Q: The target is an AraC family transcriptional regulator from Bacillaceae: MKLLIQEAANKSLPALKLVGFRVLCRSGEEYVEEIPKAVDQLFVQKSEIPHVVTSNGYYGVFMVDACHPDVDGYWVCMEVGEFGELPEGMEELTIPEQTYATITYQGPHTYIMKAYRELHDWISKKGCERLLNTWHLEKYSAFPSSDKHLDVELYDTIRRGVIDGK

The starting nanobody, numbered sequentially along its chain, is: QVQLQESGGGLVQAGGSLRLSCAASGTLSNFYRMGWYRQAPGKERELVASINSRGKTYYADSVKGRFTISRDNAKNTVYLQMNSLKPEDTAVYYCAVRDYFEFRFSDENAYWGQGTQVTVSS

Folding the sequences together gives this model.
């Protein structure tokens, strides 16, 4: 029942190396069902991934407004320091160095769009440009014990060099 | 809520042309991709072509050079110009719109049209 949306901020991250599952569905209804299954499978197999940076959480990753089917879908992944032997059914994904607007959301999964709206409003008020055809992130600090409550940091990719007027 | 209406299908001789249209009505997000898929009898639905909100396109290898996707943002309409049609292009063609938020909520996600039949006679 508790809903918390924290202050938006900006953040630059170095390139990320990710290992996990690509979820590709025909509809949002299928994604809502299939993404939690992929997260559960990632949890079961995470000990098979060499060089994991942090083992208590994961990333959701997707490409915004892309047209090429090879980047279609939602990836559920662990960050690694280096790529090694790839577990059965998993893929490697590299995210380039990017700058993000970020916001933290804690609450029911059904209200996550309120956090996205607040983040997008903040980006607009700062005069920043959201990028399309780029990777966007959702950083989960823990694997869920219930799939109805989220604790997630949202990362909207923005154009470098426009942050805070600097 | 988005409604999609396809038109332009029909029967055509091999080597002929058709132009499919798909008009979208309702509220769309700022970040939507439109595409055409097809499903032949006994086969899985496959992506034929897509176009993102900035006009960048993708084509399946089987249709490159023969099909052209385009969009008219003022009319919220996507088109598929199909030239040099072959009997293997025979299928039901579906229009789809995908939002980058499709992973979050079913009501704000991809929408599919009813389909329009394209039949190419030899």
């Amino acid at each position: 029942m508790k809903l918390l949306i924290q202050e938006a901020a900006n953040k630059s991250l170095p390139a990320l190396k990710l290992v996990g599952f690509r979820v590709l569905c025909r509809s949002g209804e299928e994604y809502v069902e299939e993404i939690p299954k992929a997260v559960d499978q990632l949890f079961v197999q995470k000990s098979e991934i060499p060089h994991v940076v942090t083992s208590n959480g994961y990333y959701g990753v997707f490409m915004v407004d892309a047209c090429h089917p090879d980047v279609d879908g939602y990836w559920v992944c662990m960050e690694v320091g280096e790529f090694g032997e790839l577990p059965e059914g998993m893929e490697e994904l590299t995210i380039p160095e990017q700058t993000y607007a970020t916001i933290t959301y804690q609450g029911p999964h059904t209200y996550i769009m309120k956090a996205y709206r607040e983040l997008h409003d903040w980006i607009s008020k700062k005069g920043c440009e959201r990028l399309l055809n780029t990777w966007h992130l959702e950083k989960y600090s823990a694997f869920p014990s219930s799939d109805k409550h989220l604790d997630v940091e949202l990362y909207d990719t923005i154009r470098r060099g426009v942050i805070d007027g600097k | 809520q988005v409604q999609l209406q396809e038109s332009g299908g029909g029967l055509v001789q091999a080597g002929g042309s058709l132009r499919l249209s798909c008009a979208a009505s309702g509220t769309l997000s700022n970040f939507y991709r439109m595409g055409w898929y097809r499903q032949a009898p006994g086969k899985e639905r496959e992506l034929v072509a897509s176009i993102n909100s900035r006009g960048k396109t993708y084509y399946a290898d089987s249709v490159k050079g023969r099909f052209t996707i385009s969009r008219d943002n003022a009319k919220n309409t996507v088109y598929l110009q199909m030239n040099s049609l072959k009997p293997e292009d025979t299928a039901v063609y579906y229009c789809a719109v995908r939002d980058y938020f499709e992973f979050r909520f079913s009501d704000e996600n991809a929408y599919w049209g009813q389909g329009t039949q394209v039949t190419v006679s030899s």

A: Every structure and outcome here is a computed prediction, with no binding measurements behind it.

Q: Would you expect E102Y, in the binder's CDR3, to destabilise the complex?

A: Yes, the complex is predicted to be less stable. Binder Glu102 only grazes target Gly28 and Tyr31, yet the tyrosine variant cannot be placed reliably. Such faint contacts don't explain the loss.

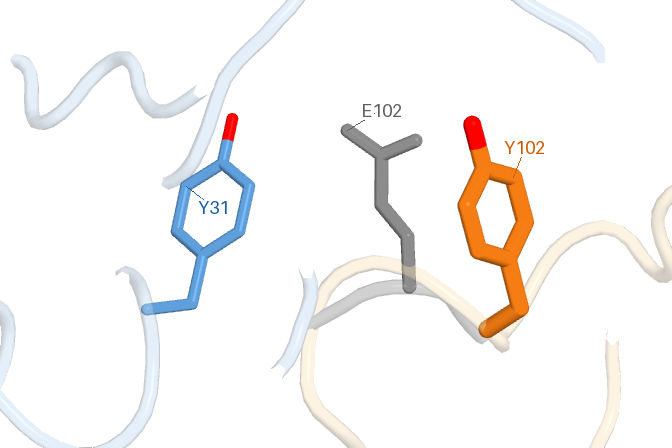
E102Y beside target Tyr31, with the old side chain gray, the new one orange and target residues blue. Here and below, any dashes link polar atoms that lie close in one sampled model; a bond that most other predictions lack is treated as absent in the text.

Q: Should I prioritize Y32H, in CDR1, when choosing which binders to make?

A: There is no particular reason to; predicted binding is about unchanged, so the starting sequence remains the working design. Both rings merely brush target Asp65. The pose shifts and trades contacts: binder Phe31 meets target Val64, for example, while binder Phe101 leaves target Met113 and His120.

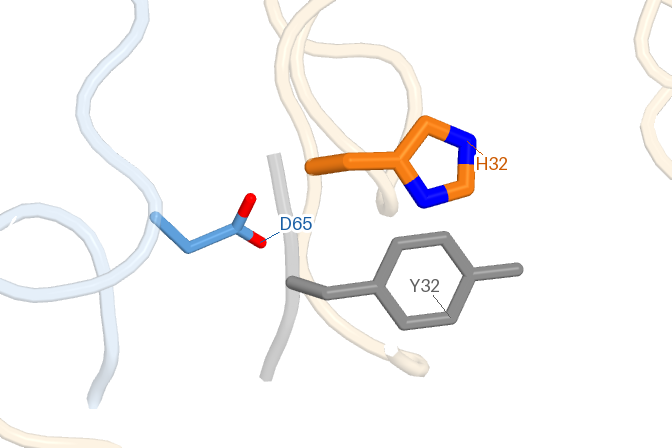
Y32H beside target Asp65.

Q: How would S53Y, in CDR2, change the interaction with the target?

A: It is predicted to weaken it. Binder Ser53 hydrogen-bonds to target Asp65 through both backbone and side chain, whereas the variant has no dependable pose. Tyrosine keeps a hydroxyl, but probably holds it too far out to replace serine's.

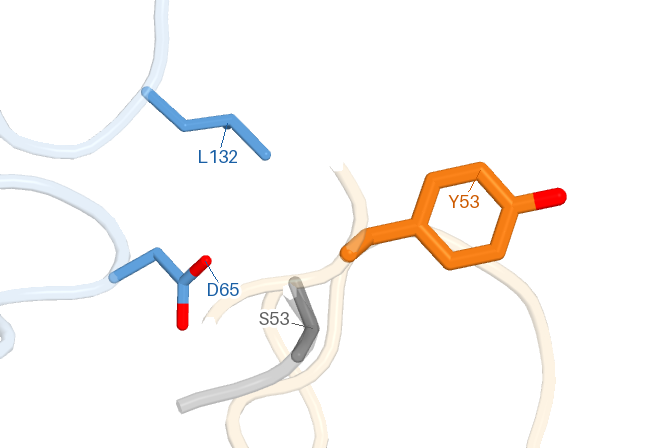
S53Y with target Asp65 and Leu132.

Q: What consequence does pairing S53Y with E102Q have for binding?

A: Predicted binding becomes weaker, and the binder's placement is uncertain. Glutamine removes a charge near target Gly28 and Tyr31, but its effect can't be separated here. Disturbing the serine's bonds to target Asp65 may be explanation enough.

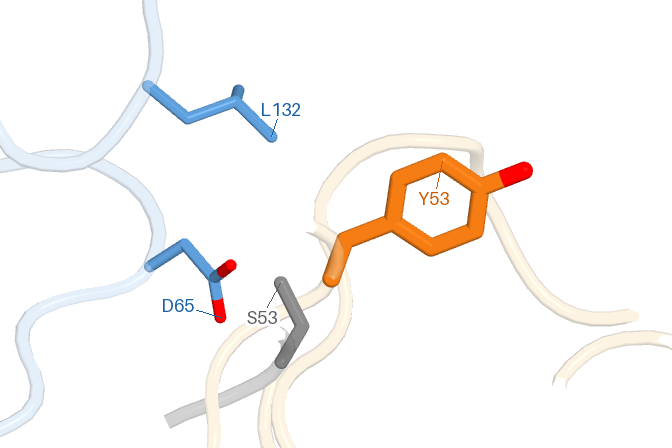
S53Y in the double variant, with target Asp65 and Leu132.

Q: Would the S50D variant bind better or worse than the working design?

A: Worse, by prediction. Binder Ser50, in CDR2, hydrogen-bonds to the backbone of target Cys67, and with aspartate no clear pose emerges. A carboxylate cannot donate a hydrogen bond as serine can, and its charge may suit this acidic target loop poorly.

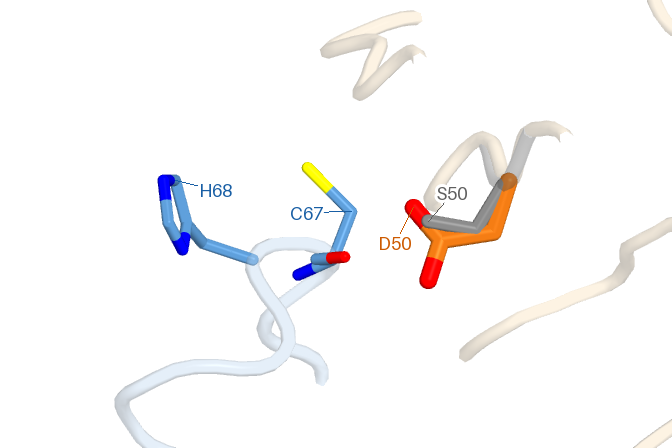
S50D overlaid on the earlier pose, with target Cys67 and His68.

Q: Would you expect R33S, in CDR1, to destabilise the complex?

A: Yes, destabilisation is predicted. Binder Arg33 forms a salt bridge with target Asp72, hydrogen-bonds to the backbone of Ala66 and lies against Cys67. The variant lacks a reliable pose, plausibly because serine has neither the reach nor the charge for those jobs.

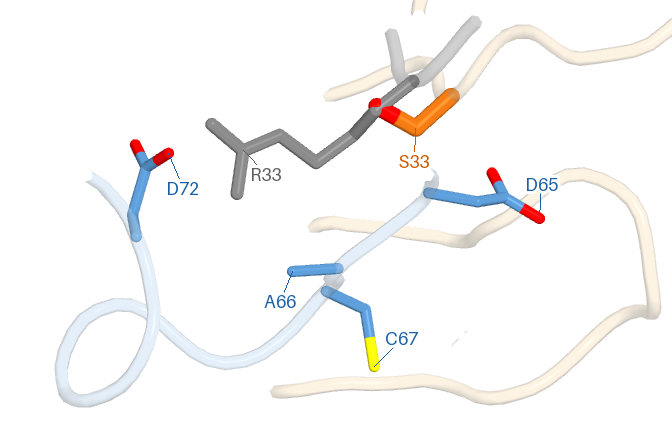
R33S with target Asp65, Ala66, Cys67 and Asp72.

Q: Should I prioritize a binder combining R33D, Y58K, Y100E and F103S?

A: No, deprioritize it; predicted binding falls. The charge facing target Asp72 turns negative, and three binder rings disappear: Tyr58 in CDR2 from target His68 and Pro69, and Tyr100 and Phe103 in CDR3 from the surface around target Phe62. No convincing pose remains. Repulsion and lost packing could both contribute, but no single edit can be blamed.

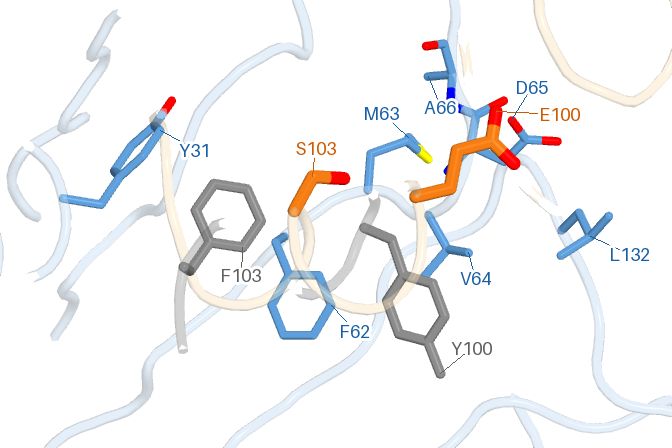
Y100E and F103S overlaid on the earlier pose, with target Tyr31, Phe62, Val64 and Asp65.

Q: How would R33K, F103W, R104K and F105I together change the interaction?

A: They are expected to weaken it, and the pose becomes uncertain. In the working design, binder Arg33 and Arg104 pair with target Asp72 and Glu138, binder Phe103 sits among target Tyr31, Phe62 and Tyr74, and binder Phe105 covers target Ile112 and Met113. Each edit preserves charge or hydrophobicity, which suggests that shape or hydrogen-bond geometry matters somewhere in this set.

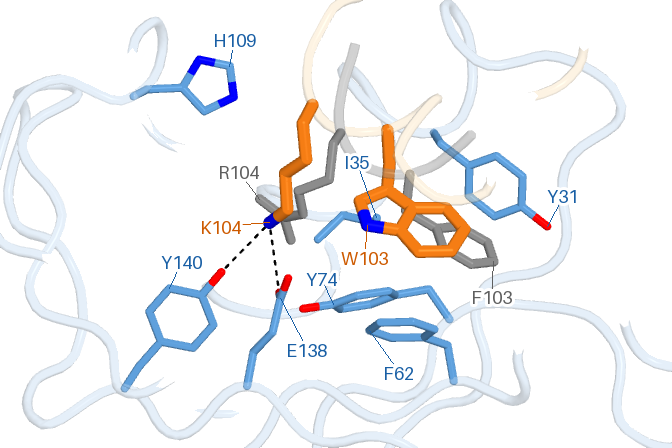
F103W and R104K with target Tyr31, Phe62, Tyr74, Glu138 and Tyr140.

Q: What consequence does the binder edit Y58R have for binding?

A: Modelled binding becomes weaker. The tyrosine rests against target His68 and Pro69, while the arginine variant has no trustworthy placement. Those two rings probably favor a flat aromatic partner over a flexible, charged one.

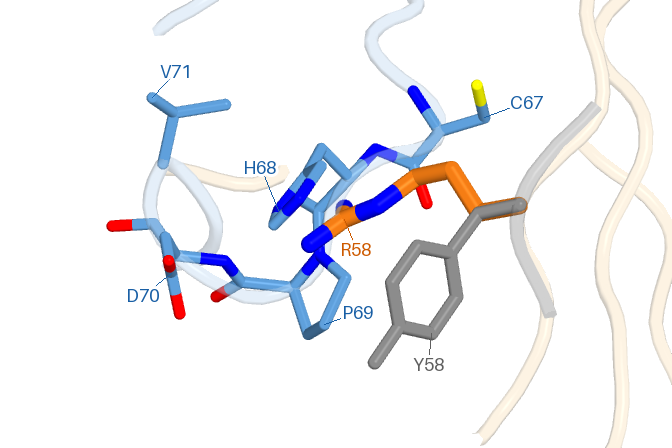
Y58R overlaid on the earlier pose, with target His68, Pro69 and Asp70.

Q: Would a variant with Y32G and F101Y bind better or worse than the working design?

A: Better, as predicted, and it becomes the working design. Binder position 32 still only skims target Asp65. In CDR3, Phe101 lies against target Met113, Tyr116 and His120, but Tyr101 just grazes target Val64 as the pose shifts. Binder Arg33 gains packing with target Pro69 and binder Tyr58 a hydrogen bond to target His68, while binder Phe103 leaves target Phe62. The benefit may come from this rearrangement, and neither edit can take sole credit.

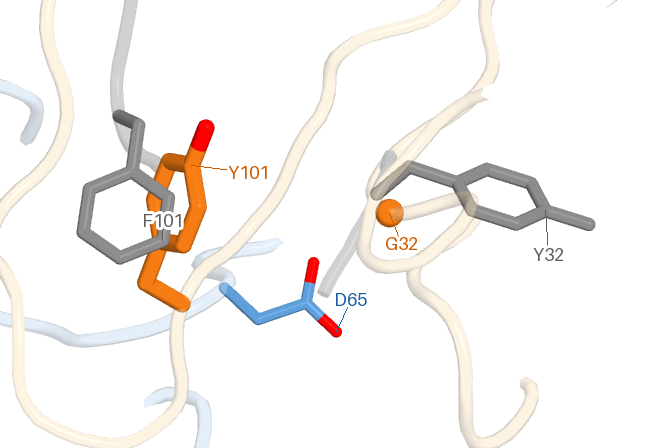
F101Y and Y32G with target Asp65, the old binder overlaid on the new pose.

Q: Would you expect R33D, N52T, Y58K and R98F to destabilise the complex?

A: Yes, the predicted destabilisation is large. Binder Arg33 and CDR3's Arg98 both form salt bridges with target Asp72, while binder Asn52 and Tyr58 hydrogen-bond to the target's Asp65 backbone and His68. The variant finds no credible pose. All four edits disturb the hold on one loop, and swapping two positive charges for an acid and a neutral ring probably contributes.

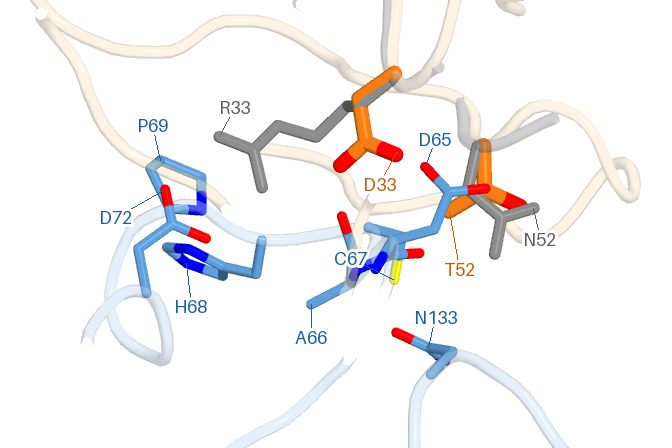
R33D and N52T overlaid on the earlier pose, with target Asp65, Cys67 and Asp72.

Q: Should I prioritize F105Y, in CDR3?

A: Yes, prioritize it; predicted binding rises, and the edit joins the working design. In the shifted pose, binder Phe105 sits among target Tyr31, Ile35, Phe62 and Tyr74, and tyrosine keeps all those contacts. Nearby, the backbone of binder Phe103 gains a hydrogen bond to target Arg130, and binder Arg104 meets target Ile112. The new hydroxyl has no evident partner, so the benefit may be indirect.

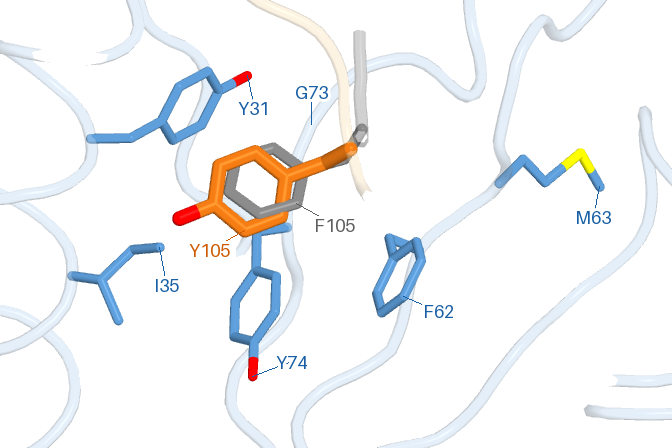
F105Y with target Tyr31, Ile35, Phe62 and Tyr74.

Q: How would Y100M with E108K, both in CDR3, change the interaction?

A: The pair is predicted to weaken it. Binder Tyr100 touches target Val64 and Asp65, whereas methionine keeps only Asp65. Binder Glu108 lies against target Cys25 and Arg26, close to the like charge of Asp72; lysine rests on target Tyr31 instead. Any relief from repulsion apparently fails to offset the lost packing.

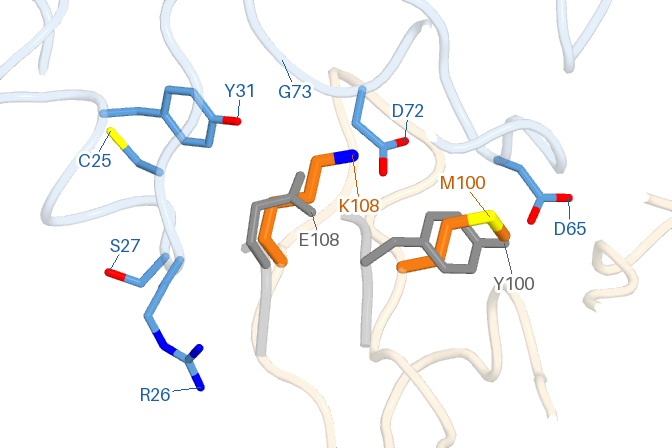
E108K and Y100M with target Cys25, Arg26, Tyr31, Asp65 and Asp72.

Q: What consequence do R54Y and R104G have for binding?

A: Predicted binding becomes far weaker, with no reliable pose. Binder Arg54, in CDR2, leans on target Leu132. Binder Arg104 forms a salt bridge with target Glu138 and lies along Phe62, Ile112 and Tyr116. Glycine can supply neither charge nor side-chain packing, making it the likelier cause, though the trial doesn't separate the two edits.

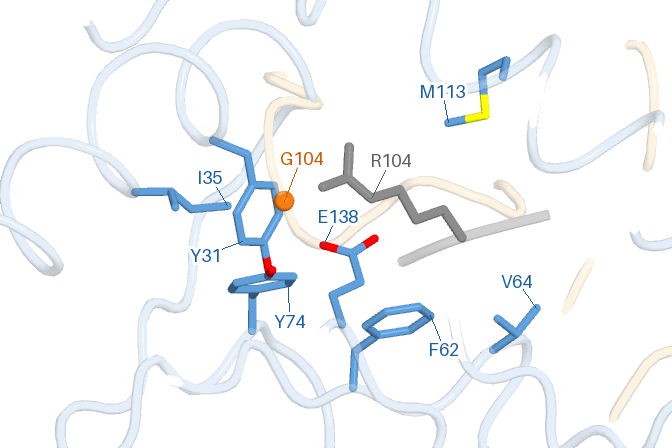
R104G overlaid on the earlier pose, with target Phe62, Tyr74, Met113 and Glu138.

Q: Would a variant with R33K and Y100G bind better or worse than the working design?

A: Far worse, according to the prediction. Binder Lys33 keeps the hydrogen bonds to target Asp65 and Ala66, but loses arginine's salt bridge with Asp72 and its packing against Cys67 and Pro69. Binder Gly100 makes no lasting contact where tyrosine covers target Val64 and Asp65. Either edit could drive the drop, but positive charge alone seems not to reproduce arginine's contacts.

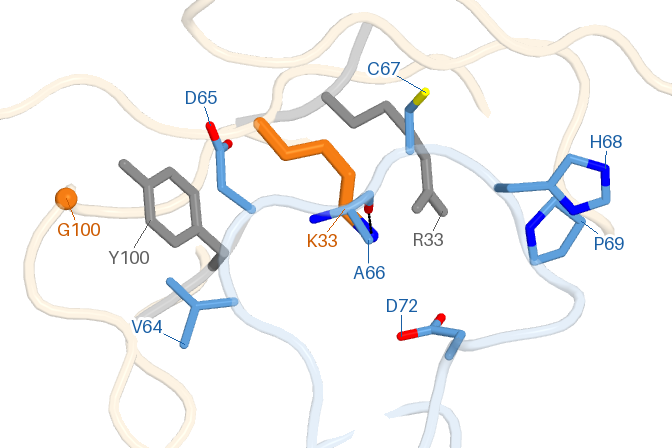
R33K and Y100G with target Val64, Asp65, Cys67, Pro69 and Asp72.

Q: Would you expect Y100M alone to destabilise the complex?

A: Yes, the modelled complex is less stable. Methionine again keeps target Asp65 and loses Val64. Despite some new packing elsewhere, binder Arg33 slips off target Pro69, binder Asn52 leaves target Cys67, and binder Tyr58 loses its hydrogen bond to target His68. In this pose, the ring at position 100 may help seat the binder on that loop.

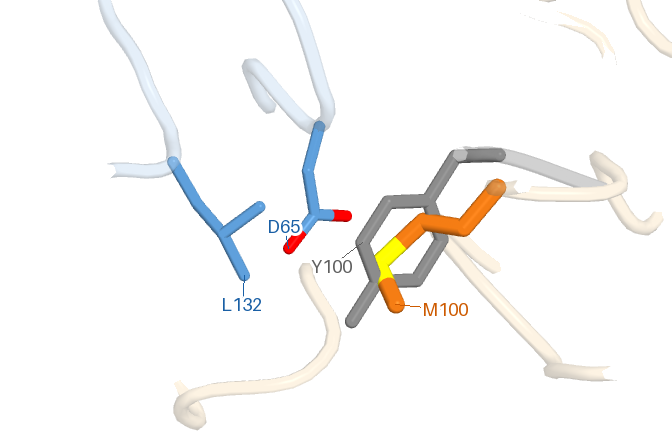
Y100M with target Asp65 and Leu132, the old binder overlaid on the new pose.

Q: Should I prioritize the CDR3 combination D99E, Y100M, F103G and E108K?

A: Yes, prioritize it; predicted binding rises greatly, and all four edits enter the working design. Binder position 99 has no stable contact before or after. Met100 now reaches both target Val64 and Asp65, and Lys108 again rests on target Tyr31. Binder Phe103 gives up target Met113, Tyr116, Arg117 and His120, leaving a glycine that only skims the surface.

The pose shifts, and binder Tyr101 now packs against and hydrogen-bonds to target Tyr31. Since Y100M and E108K fare worse as a pair, D99E, F103G or both appear to change their context. Glycine may let CDR3 settle differently, but no variant isolates it.

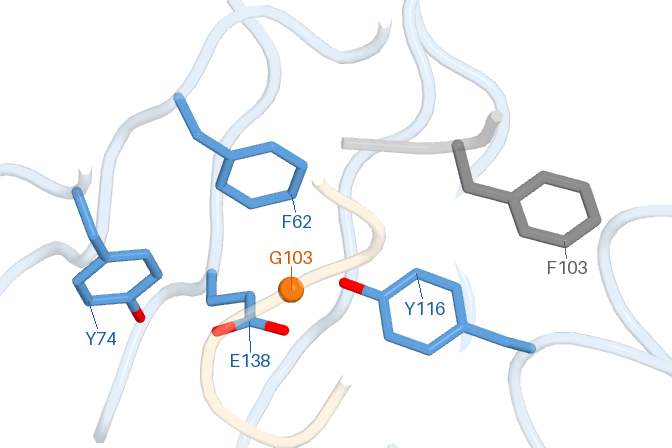
F103G with target Phe62, Tyr74, Tyr116 and Glu138, the old binder overlaid on the new pose.

Q: Which design comes out best overall?

A: The one carrying Y32G, D99E, Y100M, F101Y, F103G, F105Y and E108K. It is predicted to bind far better than the start, with a confidently modelled interface. Its sequence is: QVQLQESGGGLVQAGGSLRLSCAASGTLSNFGRMGWYRQAPGKERELVASINSRGKTYYADSVKGRFTISRDNAKNTVYLQMNSLKPEDTAVYYCAVREMYEGRYSDKNAYWGQGTQVTVSS

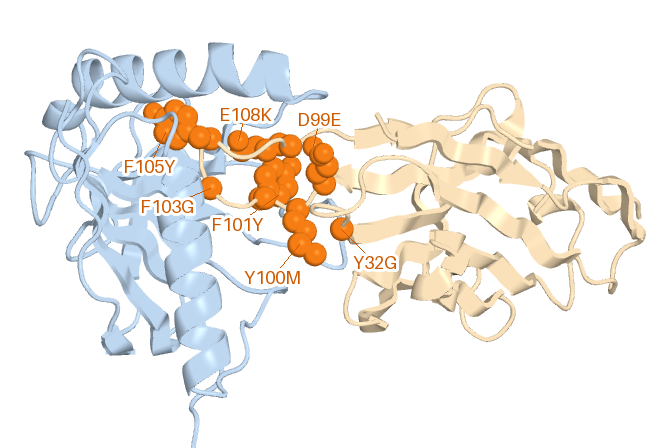
The whole final complex, with the target pale blue, the binder pale orange and side chains that differ from the start as orange spheres.

Q: What does this target want from a binder?

A: The predictions favor a close hold on the target loop from Val64 to Asp72. On the binder, that means arginines at 33 and 98 for target Asp72, small polar side chains at 50, 52 and 53 to hydrogen-bond with target Asp65 and Cys67, and an aromatic ring at 58 against target His68.

In CDR3, they favor tyrosines at 101 and 105, which both pack and hydrogen-bond in the final pose. Binder Tyr101 sits against target Tyr31 and Phe62, and binder Tyr105 against target His109, Ile112, Asp147 and Leu150. Binder Arg104, Arg54 and Glu102 add salt bridges to target Asp147, Glu129 and Arg130, respectively.

They disfavor acidic side chains facing the target loop, tyrosine at binder positions 53 or 102, replacing binder Arg33, and combinations that strip position 100 or 104 down to glycine. Binder Met100, Gly103 and Lys108 are favored only as a set with Glu99, so those edits are best carried together.